# Side-chain replacements in a nanobody against a LysR substrate-binding domain-containing protein

The target is a LysR substrate-binding domain-containing protein: MVAERFDAGVRLGGIVAKDMVAVPIGPTMRMAVVGSPSYFEARTKPRTPQDLVSHICINHRLPTLGGLYVWEFDEGGRETRVRVEGQLTFNDAAMLLRAALDGFGLAYLPEDMVRAHIDEGRLIRVLERWCDRFPGYHLYYPSRRQHSPAFALLVEALPYRPSVGERPRAVSD

The starting nanobody, numbered sequentially along its chain, is: QLQLVESGGGLVQAGGSMRLSCAASRNIADLLTGWHRQAPGKQRELVAKISFLGGRYADSVKGRFTISRDNTKNTVYLQMNSLKVEDTAVYYCAAATNSDPDYYWGQGTQVTVSS

Predicted starting complex, target first:
């Protein structure tokens, strides 16, 4: 019972998985590039993603990637991917946020994580026009479970409620 | 070294559907994968991609195109529905590691949408 014991998982959306149903369980998301006012005291704000090569960037080590990752930006179909530099590396998003607040460099974090800090002036957002929205978290489960009454109750018990008219995606697709 | 081979292109009527495939020479589960296109006289542009941020799409194709991946076949797909004449282009498969900003590219497959 190795491969079949994994019945459901949470993933970012926008990918059609064969024989899986995807139900949105969170809103659309956007990344944010942020730095503290103290970081920017002696530094010009980046105007394009390419300007990040001249900045101190806080690296994120993600377990699923096995290493550091390239920052991704998109503006109206123009993709830019930037390998960023910096001496700090964390595997915990909260530590990335703390380091950015303390002025150690720029961080690339989910917008929701940094929104209050931006609103209250503790972080300055840059490159916003290159950070397009993407589908948020979805619950993925095998389509063979789609008719299960227990699974229907589980899905309805989830805290996120999509807007009126929004439907689960990828029914049989 | 990574090789990407596109297939599935051809001629289709406007409003029709088409599915492109991209076979990779090695496992792609840990790669950023996607589709770009280049119309005559225009710059290559992103169509759709799969990254650790999930699936993402150019505004011009949202709701019409769907990217998917079959890791057991090392294959990336682009399902194109409600095709328009403006979708006519050479479509390129692309892949990259998370640590390298440069893509590996396929040779491309022509998609022609007729009115």

Every structure and binding effect described here, however plausible, comes from computation and has not been measured.

## Candidate 1: T97P and N98Y

Problem: In the binder's CDR3, Thr97 hydrogen-bonds through its backbone to target Arg81, while Asn98 rests against target Tyr69 and shares a backbone hydrogen bond with Val70. How do T97P and N98Y compare with the starting design, our first reference?

Solution: The pair is predicted to be advantageous, and this candidate becomes the reference. The backbone bonds persist, Tyr98 lies against target Leu62, and binder Ser99 now meets target Gly67. Proline may steady the loop while tyrosine covers a nonpolar patch, but neither can be credited alone.

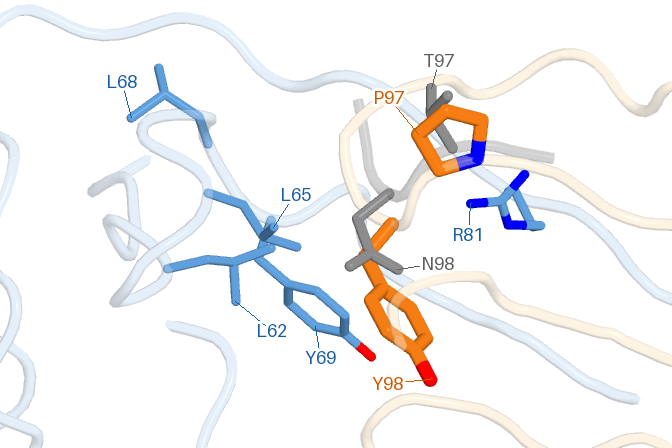
T97P and N98Y, with old side chains in gray, new ones in orange, and target residues including Leu62, Tyr69 and Arg81 in blue. Throughout, dashed lines are the polar contacts of just the one model drawn; the discussion ignores those that don't recur across predictions.

## Candidate 2: P101L

Problem: Pro101 in CDR3 touches target Val70 and Arg83, and its backbone hydrogen-bonds to Arg81. What does P101L do?

Solution: It is predicted to improve binding and joins the reference. Leu101 keeps the backbone bond and the Val70 contact, and leans on target Arg81 in place of Arg83. Its longer, branched side chain probably suits the nonpolar surface formed by valine and the arginine's carbon stem.

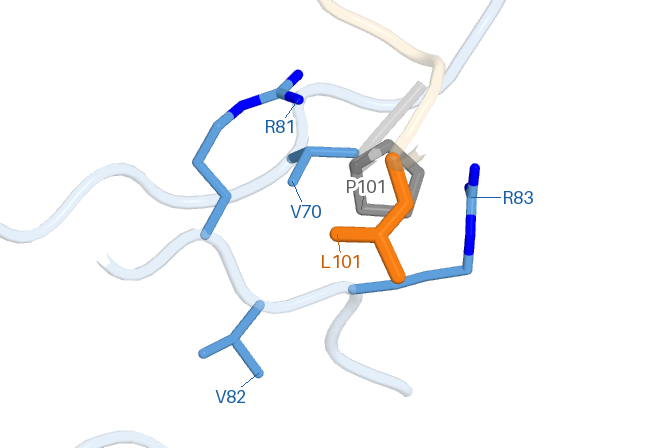
P101L beside target Val70, Arg81, Val82 and Arg83.

## Candidate 3: F52L

Problem: The ring of Phe52, in CDR2, sits against target His60, Leu62 and Tyr69. How does F52L fare?

Solution: This replacement is predicted to be tolerated, with about the same result, so the reference keeps phenylalanine. Leucine gives up target His60 but still reaches Leu62 and Tyr69, suggesting that hydrophobic bulk matters more here than aromaticity.

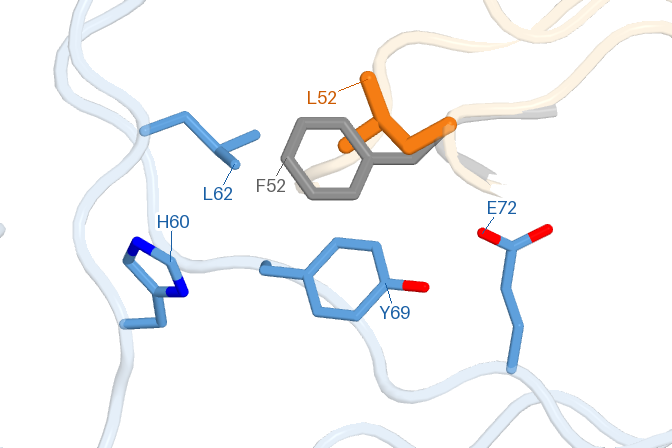
F52L with target His60, Leu62 and Tyr69.

## Candidate 4: K49Y

Problem: Lys49 in CDR2 forms salt bridges with target Glu72, Asp74 and Glu79. What follows from K49Y?

Solution: Tyrosine is predicted to be severely damaging, and the reference stands. No reliable model of the complex emerges. The likely cause is that a bulky neutral ring cannot balance this cluster of negative charges as lysine does.

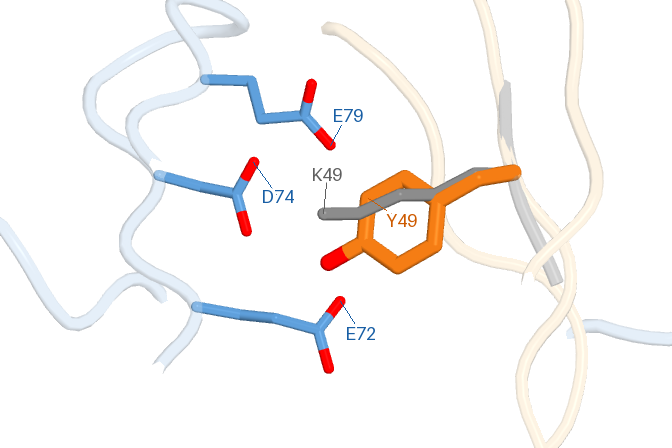
K49Y laid onto the reference's pose, near target Glu72, Asp74 and Glu79.

## Candidate 5: S51G and R56G

Problem: In CDR2, Ser51 hydrogen-bonds to target Glu72, while Arg56 forms a salt bridge with target Asp74 and touches Phe134. What happens with S51G and R56G together?

Solution: They are predicted to impair binding greatly and are dropped. The nanobody's placement becomes uncertain. Glycines remove side chains that serve the acidic patch and may loosen the loop, though each replacement's share is unknown.

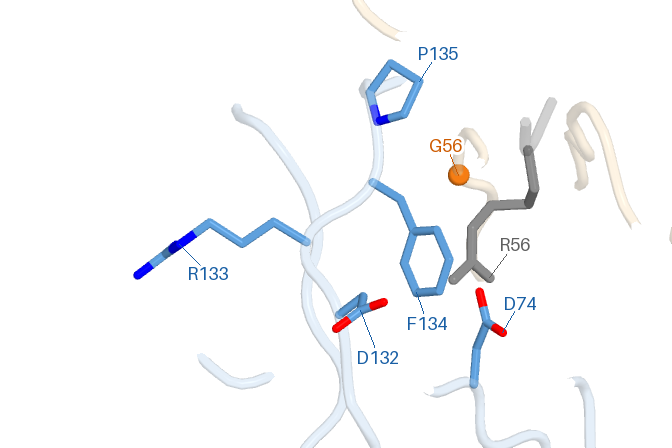
R56G with target Asp74, Asp132 and Phe134.

## Candidate 6: S99F

Problem: Ser99 in CDR3 lies against target Gly67, with a hydrogen bond from its backbone to Arg83. What is the effect of S99F?

Solution: A large loss of binding is predicted, so serine stays. The candidate has no trustworthy bound arrangement to inspect, but a serine this close to the target loop may leave too little room for a phenyl ring.

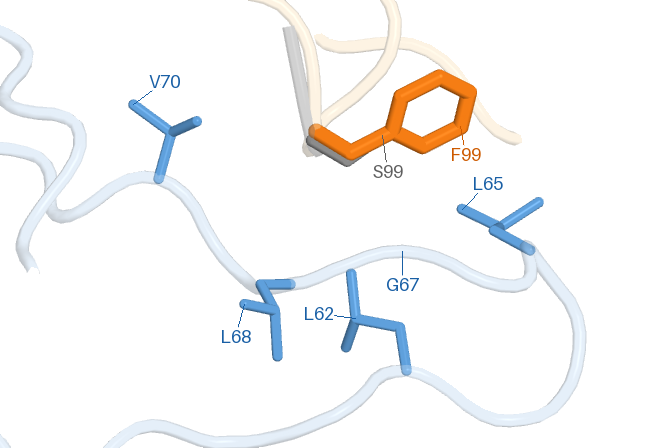
S99F near target Leu65, Gly67 and Leu68.

## Candidate 7: Y103N

Problem: Tyr103 in CDR3 hydrogen-bonds to target Glu79 and lies across Glu79 and Arg81. How does Y103N compare?

Solution: It is predicted to be highly damaging and is set aside. Asn103 hydrogen-bonds to target Arg81, but the tyrosine's contacts vanish, and binder Ser99 leaves target Gly67. Asparagine seems too small to supply both a broad surface and a bond to Glu79.

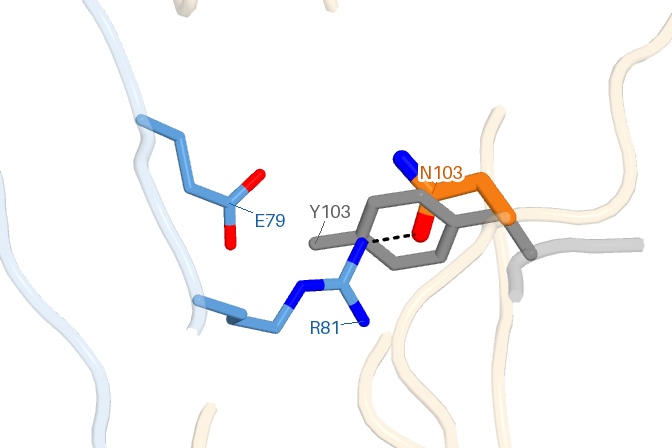
Y103N beside target Glu79 and Arg81.

## Candidate 8: G54M and G55V

Problem: In CDR2, Gly54 only grazes target Leu12, Gly13 and Ile15, and Gly55 shares a backbone hydrogen bond with target Gly13. What comes of G54M with G55V?

Solution: The pair is predicted to impair binding, and both glycines stay. Met54 reaches target Phe134, and Val55 meets target Gly13, Gly14 and Ile15. Despite further gains nearby, the Gly13 bond disappears, along with links from binder Lys49, Arg56 and Tyr57 to target Asp74, Phe134 and Gly14, respectively. The added bulk probably shifts the loop.

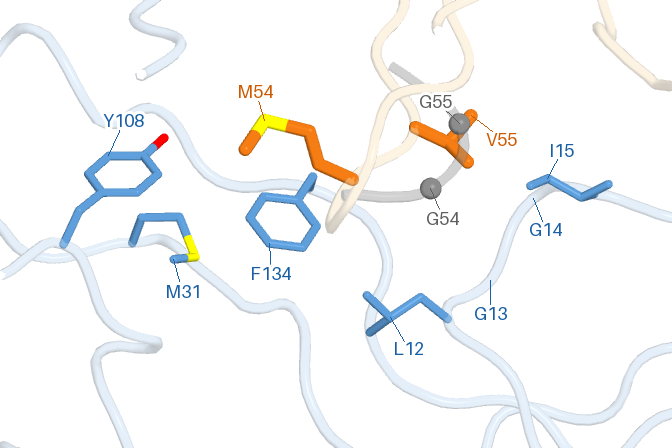
G54M and G55V among target Gly13, Gly14, Ile15 and Phe134.

## Candidate 9: Y57L

Problem: Tyr57 in CDR2 rests on target Gly14 and hydrogen-bonds to its backbone. Where does Y57L lead?

Solution: Leucine is predicted to be advantageous and enters the reference. It makes no lasting contact with the target, but binder Asp30 now touches target Thr64, and binder Leu53 reaches target Glu72. The local contacts do not explain the gain; perhaps removing the ring lets the nanobody settle differently.

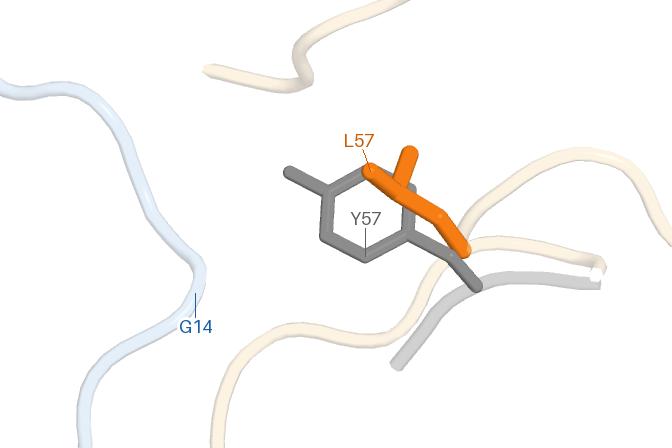
Y57L next to target Gly14.

## Candidate 10: L53K

Problem: Leu53 in CDR2 nestles among target Met31, Glu72 and Phe134. What does L53K bring?

Solution: The replacement is predicted to be damaging and is not kept. Lys53 forms a salt bridge with target Asp74 and hydrogen-bonds to Tyr108 and the Glu72 backbone. It retains Phe134 but loses Met31, while binder Phe52 parts from target His60 and Leu62. The polar links apparently fail to repay the lost packing and the cost of partly burying a charge.

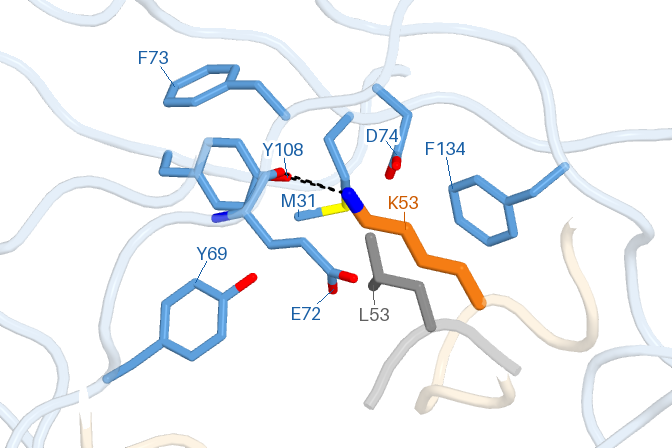
L53K with target Met31, Glu72, Asp74, Tyr108 and Phe134.

## Candidate 11: L101P

Problem: In the current reference, binder Leu101 touches target Val70, Arg81, Val82 and Arg83, and its backbone bonds to Arg81. What does L101P do in this setting?

Solution: Returning to proline is predicted to impair binding sharply, so leucine remains. Proline holds the backbone bond but packs against only Val70 and Arg83. Binder Phe52 and Leu53 also lose contacts, although the framework gains hydrogen bonds. As in candidate 2, leucine's fuller coverage of the target strand appears valuable.

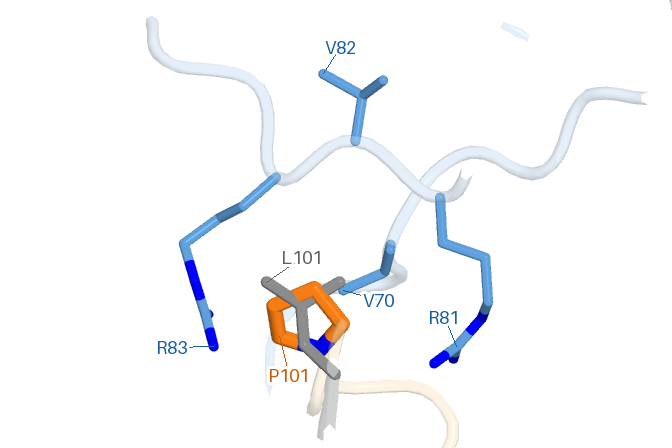
L101P beside target Val70, Arg81, Val82 and Arg83.

## Candidate 12: G55H and R56N

Problem: Binder Gly55 bonds backbone to backbone with target Gly13, while binder Arg56 pairs with target Asp74 and touches Phe134. How do G55H and R56N fare?

Solution: Together they are predicted to be strongly damaging, leaving the reference unchanged. His55 meets target Pro135 without the Gly13 bond, and Asn56 offers target Asp74 only a hydrogen bond. Framework residues Ile67 and Ser68 also lose target Val16. Added bulk, lost charge or both could be responsible.

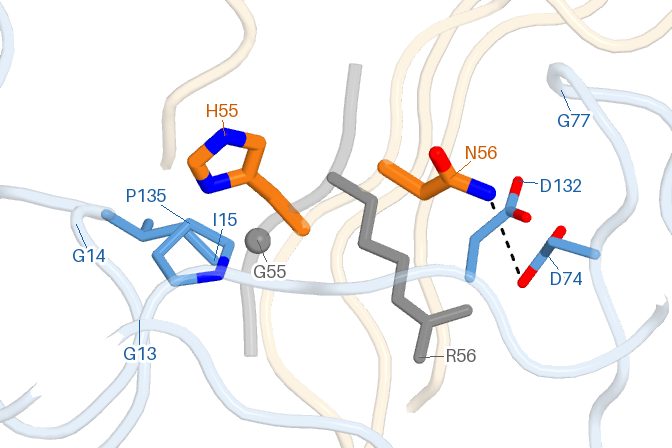
G55H and R56N near target Gly13, Asp74 and Pro135.

## Candidate 13: Y98E and S99F

Problem: Binder Tyr98 and Ser99 lie against target Leu62 and Gly67, and their backbones bond to target Val70 and Arg83, respectively. What results from Y98E with S99F?

Solution: The combination is predicted to impair binding severely and is discarded. It yields no dependable model of the complex. S99F alone already has a large effect, so this says little about glutamate, although a charge would seem a poor partner for target Leu62.

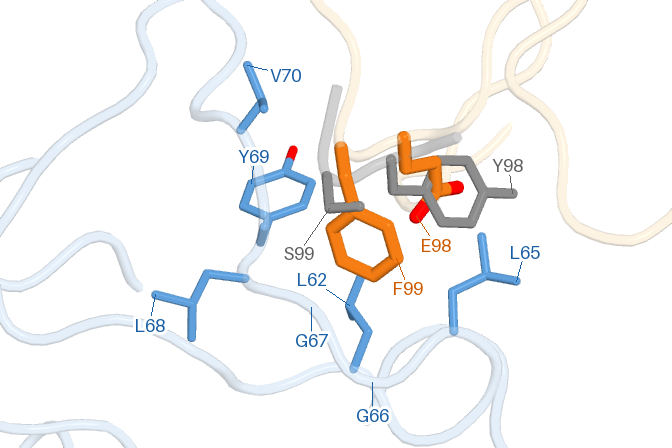
Y98E and S99F with target Leu62, Gly67 and Val70.

## Candidate 14: D30V

Problem: Asp30 in CDR1 touches Thr64 in a target loop. What difference does D30V make?

Solution: Valine is predicted to be very damaging, and aspartate is retained. The way this candidate would sit on the target is unresolved. A polar side chain may be preferred here, but the Thr64 contact hardly explains so large an effect.

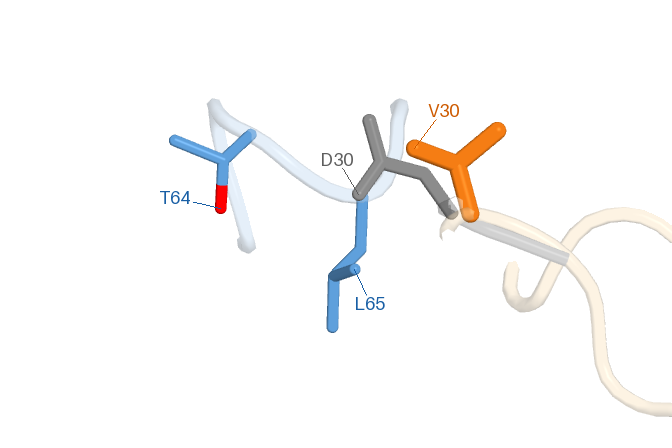
D30V beside target Thr64 and Leu65.

## Candidate 15: G55Q

Problem: Binder Gly55 engages target Gly13 through a backbone hydrogen bond. What happens when G55Q is the only replacement?

Solution: It is predicted to impair binding, so the reference keeps glycine. Gln55 merely brushes target Gly13, Gly14, Phe134 and Pro135, and framework residues Thr66 and Ile67 lose target Val16. The Gly13 bond is absent, as with valine and histidine, which suggests that it depends on glycine's small size or backbone freedom.

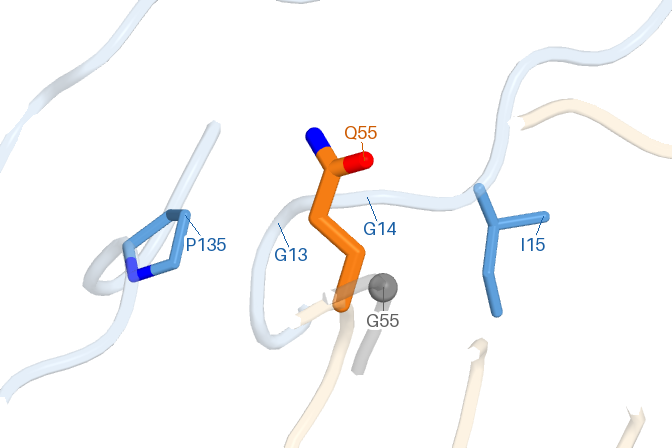
G55Q near target Gly13, Gly14, Ile15 and Pro135.

## Candidate 16: L53T and A96S

Problem: Binder Leu53 contacts target Met31, Glu72 and Phe134, whereas Ala96 in CDR3 only skims target Arg81. How do L53T and A96S turn out?

Solution: The prediction is for much weaker binding, and neither is adopted. The nanobody cannot be placed with confidence. Threonine may be too short and polar for the leucine's site, but a contribution from A96S cannot be excluded.

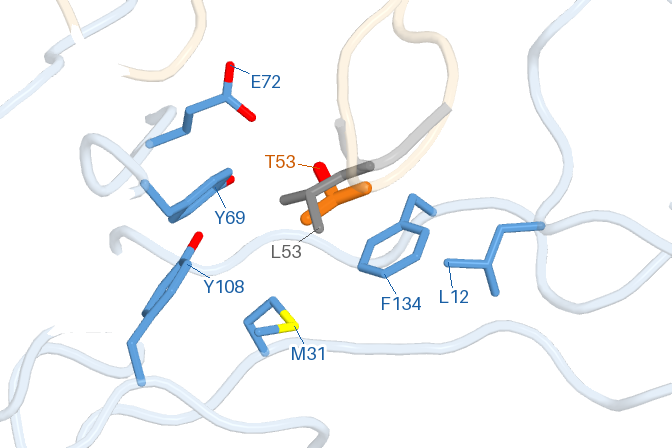
L53T among target Met31, Glu72, Tyr108 and Phe134.

## Candidate 17: Y98F

Problem: Binder Tyr98 leans on target Leu62 and shares a backbone hydrogen bond with Val70. What is the effect of Y98F, which removes its hydroxyl group?

Solution: Phenylalanine is predicted to be highly damaging, so tyrosine stays. No convincing complex is found. The site may prefer some polarity, which both tyrosine and the original asparagine offer, but the modelled contacts show no specific role for the hydroxyl.

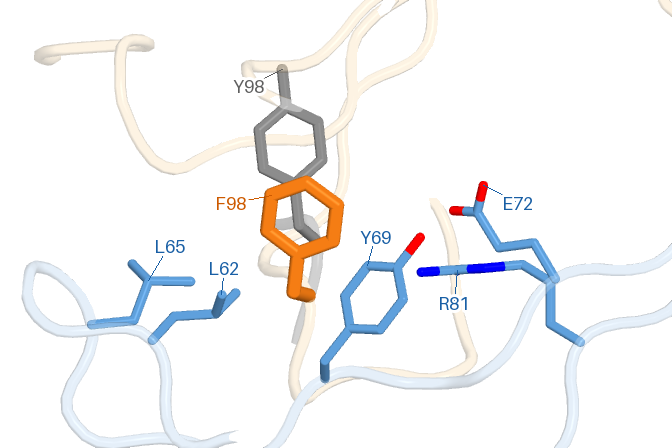
Y98F with target Leu62, Leu65 and Tyr69.

## Candidate 18: K49H

Problem: In the current reference, binder Lys49 forms salt bridges with target Glu72 and Glu79. How does K49H compare?

Solution: Histidine is predicted to impair binding greatly and is not carried forward. As with tyrosine, the bound arrangement is uncertain. Being shorter and mostly uncharged at neutral pH, histidine probably cannot bridge these acidic residues.

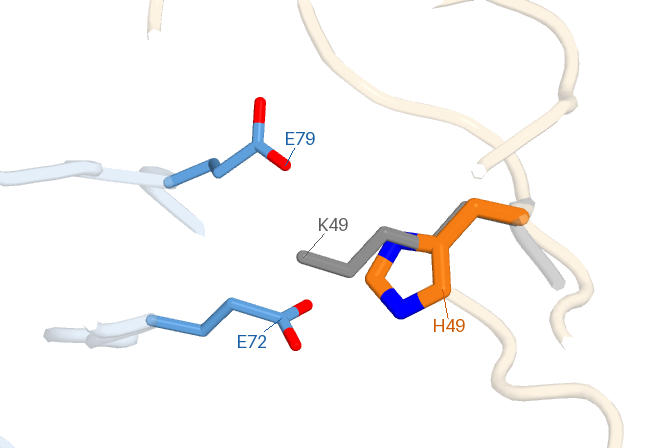
K49H laid onto the reference's pose, beside target Glu72 and Glu79.

## The design with Y57L, T97P, N98Y and P101L

The best design overall is candidate 9, which carries Y57L, T97P, N98Y and P101L. It is predicted to bind far better than the starting nanobody, and its interface is modelled with confidence.

Its sequence is: QLQLVESGGGLVQAGGSMRLSCAASRNIADLLTGWHRQAPGKQRELVAKISFLGGRLADSVKGRFTISRDNTKNTVYLQMNSLKVEDTAVYYCAAAPYSDLDYYWGQGTQVTVSS

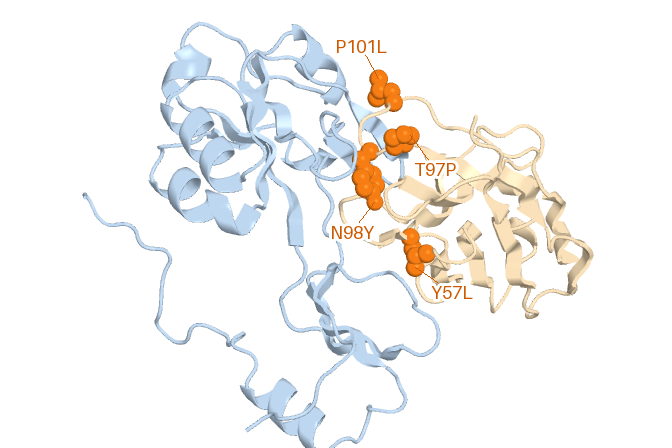
The whole final complex, with the target in pale blue, the binder in pale orange, and side chains that differ from the start as orange spheres.

## What this target wants from a binder

The predictions favor positive charge and hydrogen-bond donors facing the target's acidic Glu72, Asp74 and Glu79. Binder Lys49 and Tyr103 are the clearest cases, while Ser51 and Arg56 are supported only by combined replacements.

Around that patch, they favor hydrophobic side chains on the binder: leucine at 53 against target Met31 and Phe134, phenylalanine or leucine at 52 against target Leu62 and Tyr69, and leucine at 101 across target Val70 and Arg81 to Arg83. Tyrosine at 98, alongside proline at 97, is the preferred CDR3 combination. Aspartate outperforms valine at 30, and leucine outperforms tyrosine at 57 without a steady contact of its own.

Where the backbones approach closely, small binder residues are favored, especially Gly55 and Ser99. Keeping Gly55 also appears to help the framework stay against target Val16.

The predictions argue against adding bulk at those tight spots, removing the charge at 49, placing lysine at 53, shrinking 101 or 103, or stripping the hydroxyl from 98. New contacts alone are a poor guide, since several candidates gain them while losing others and are predicted to bind less well.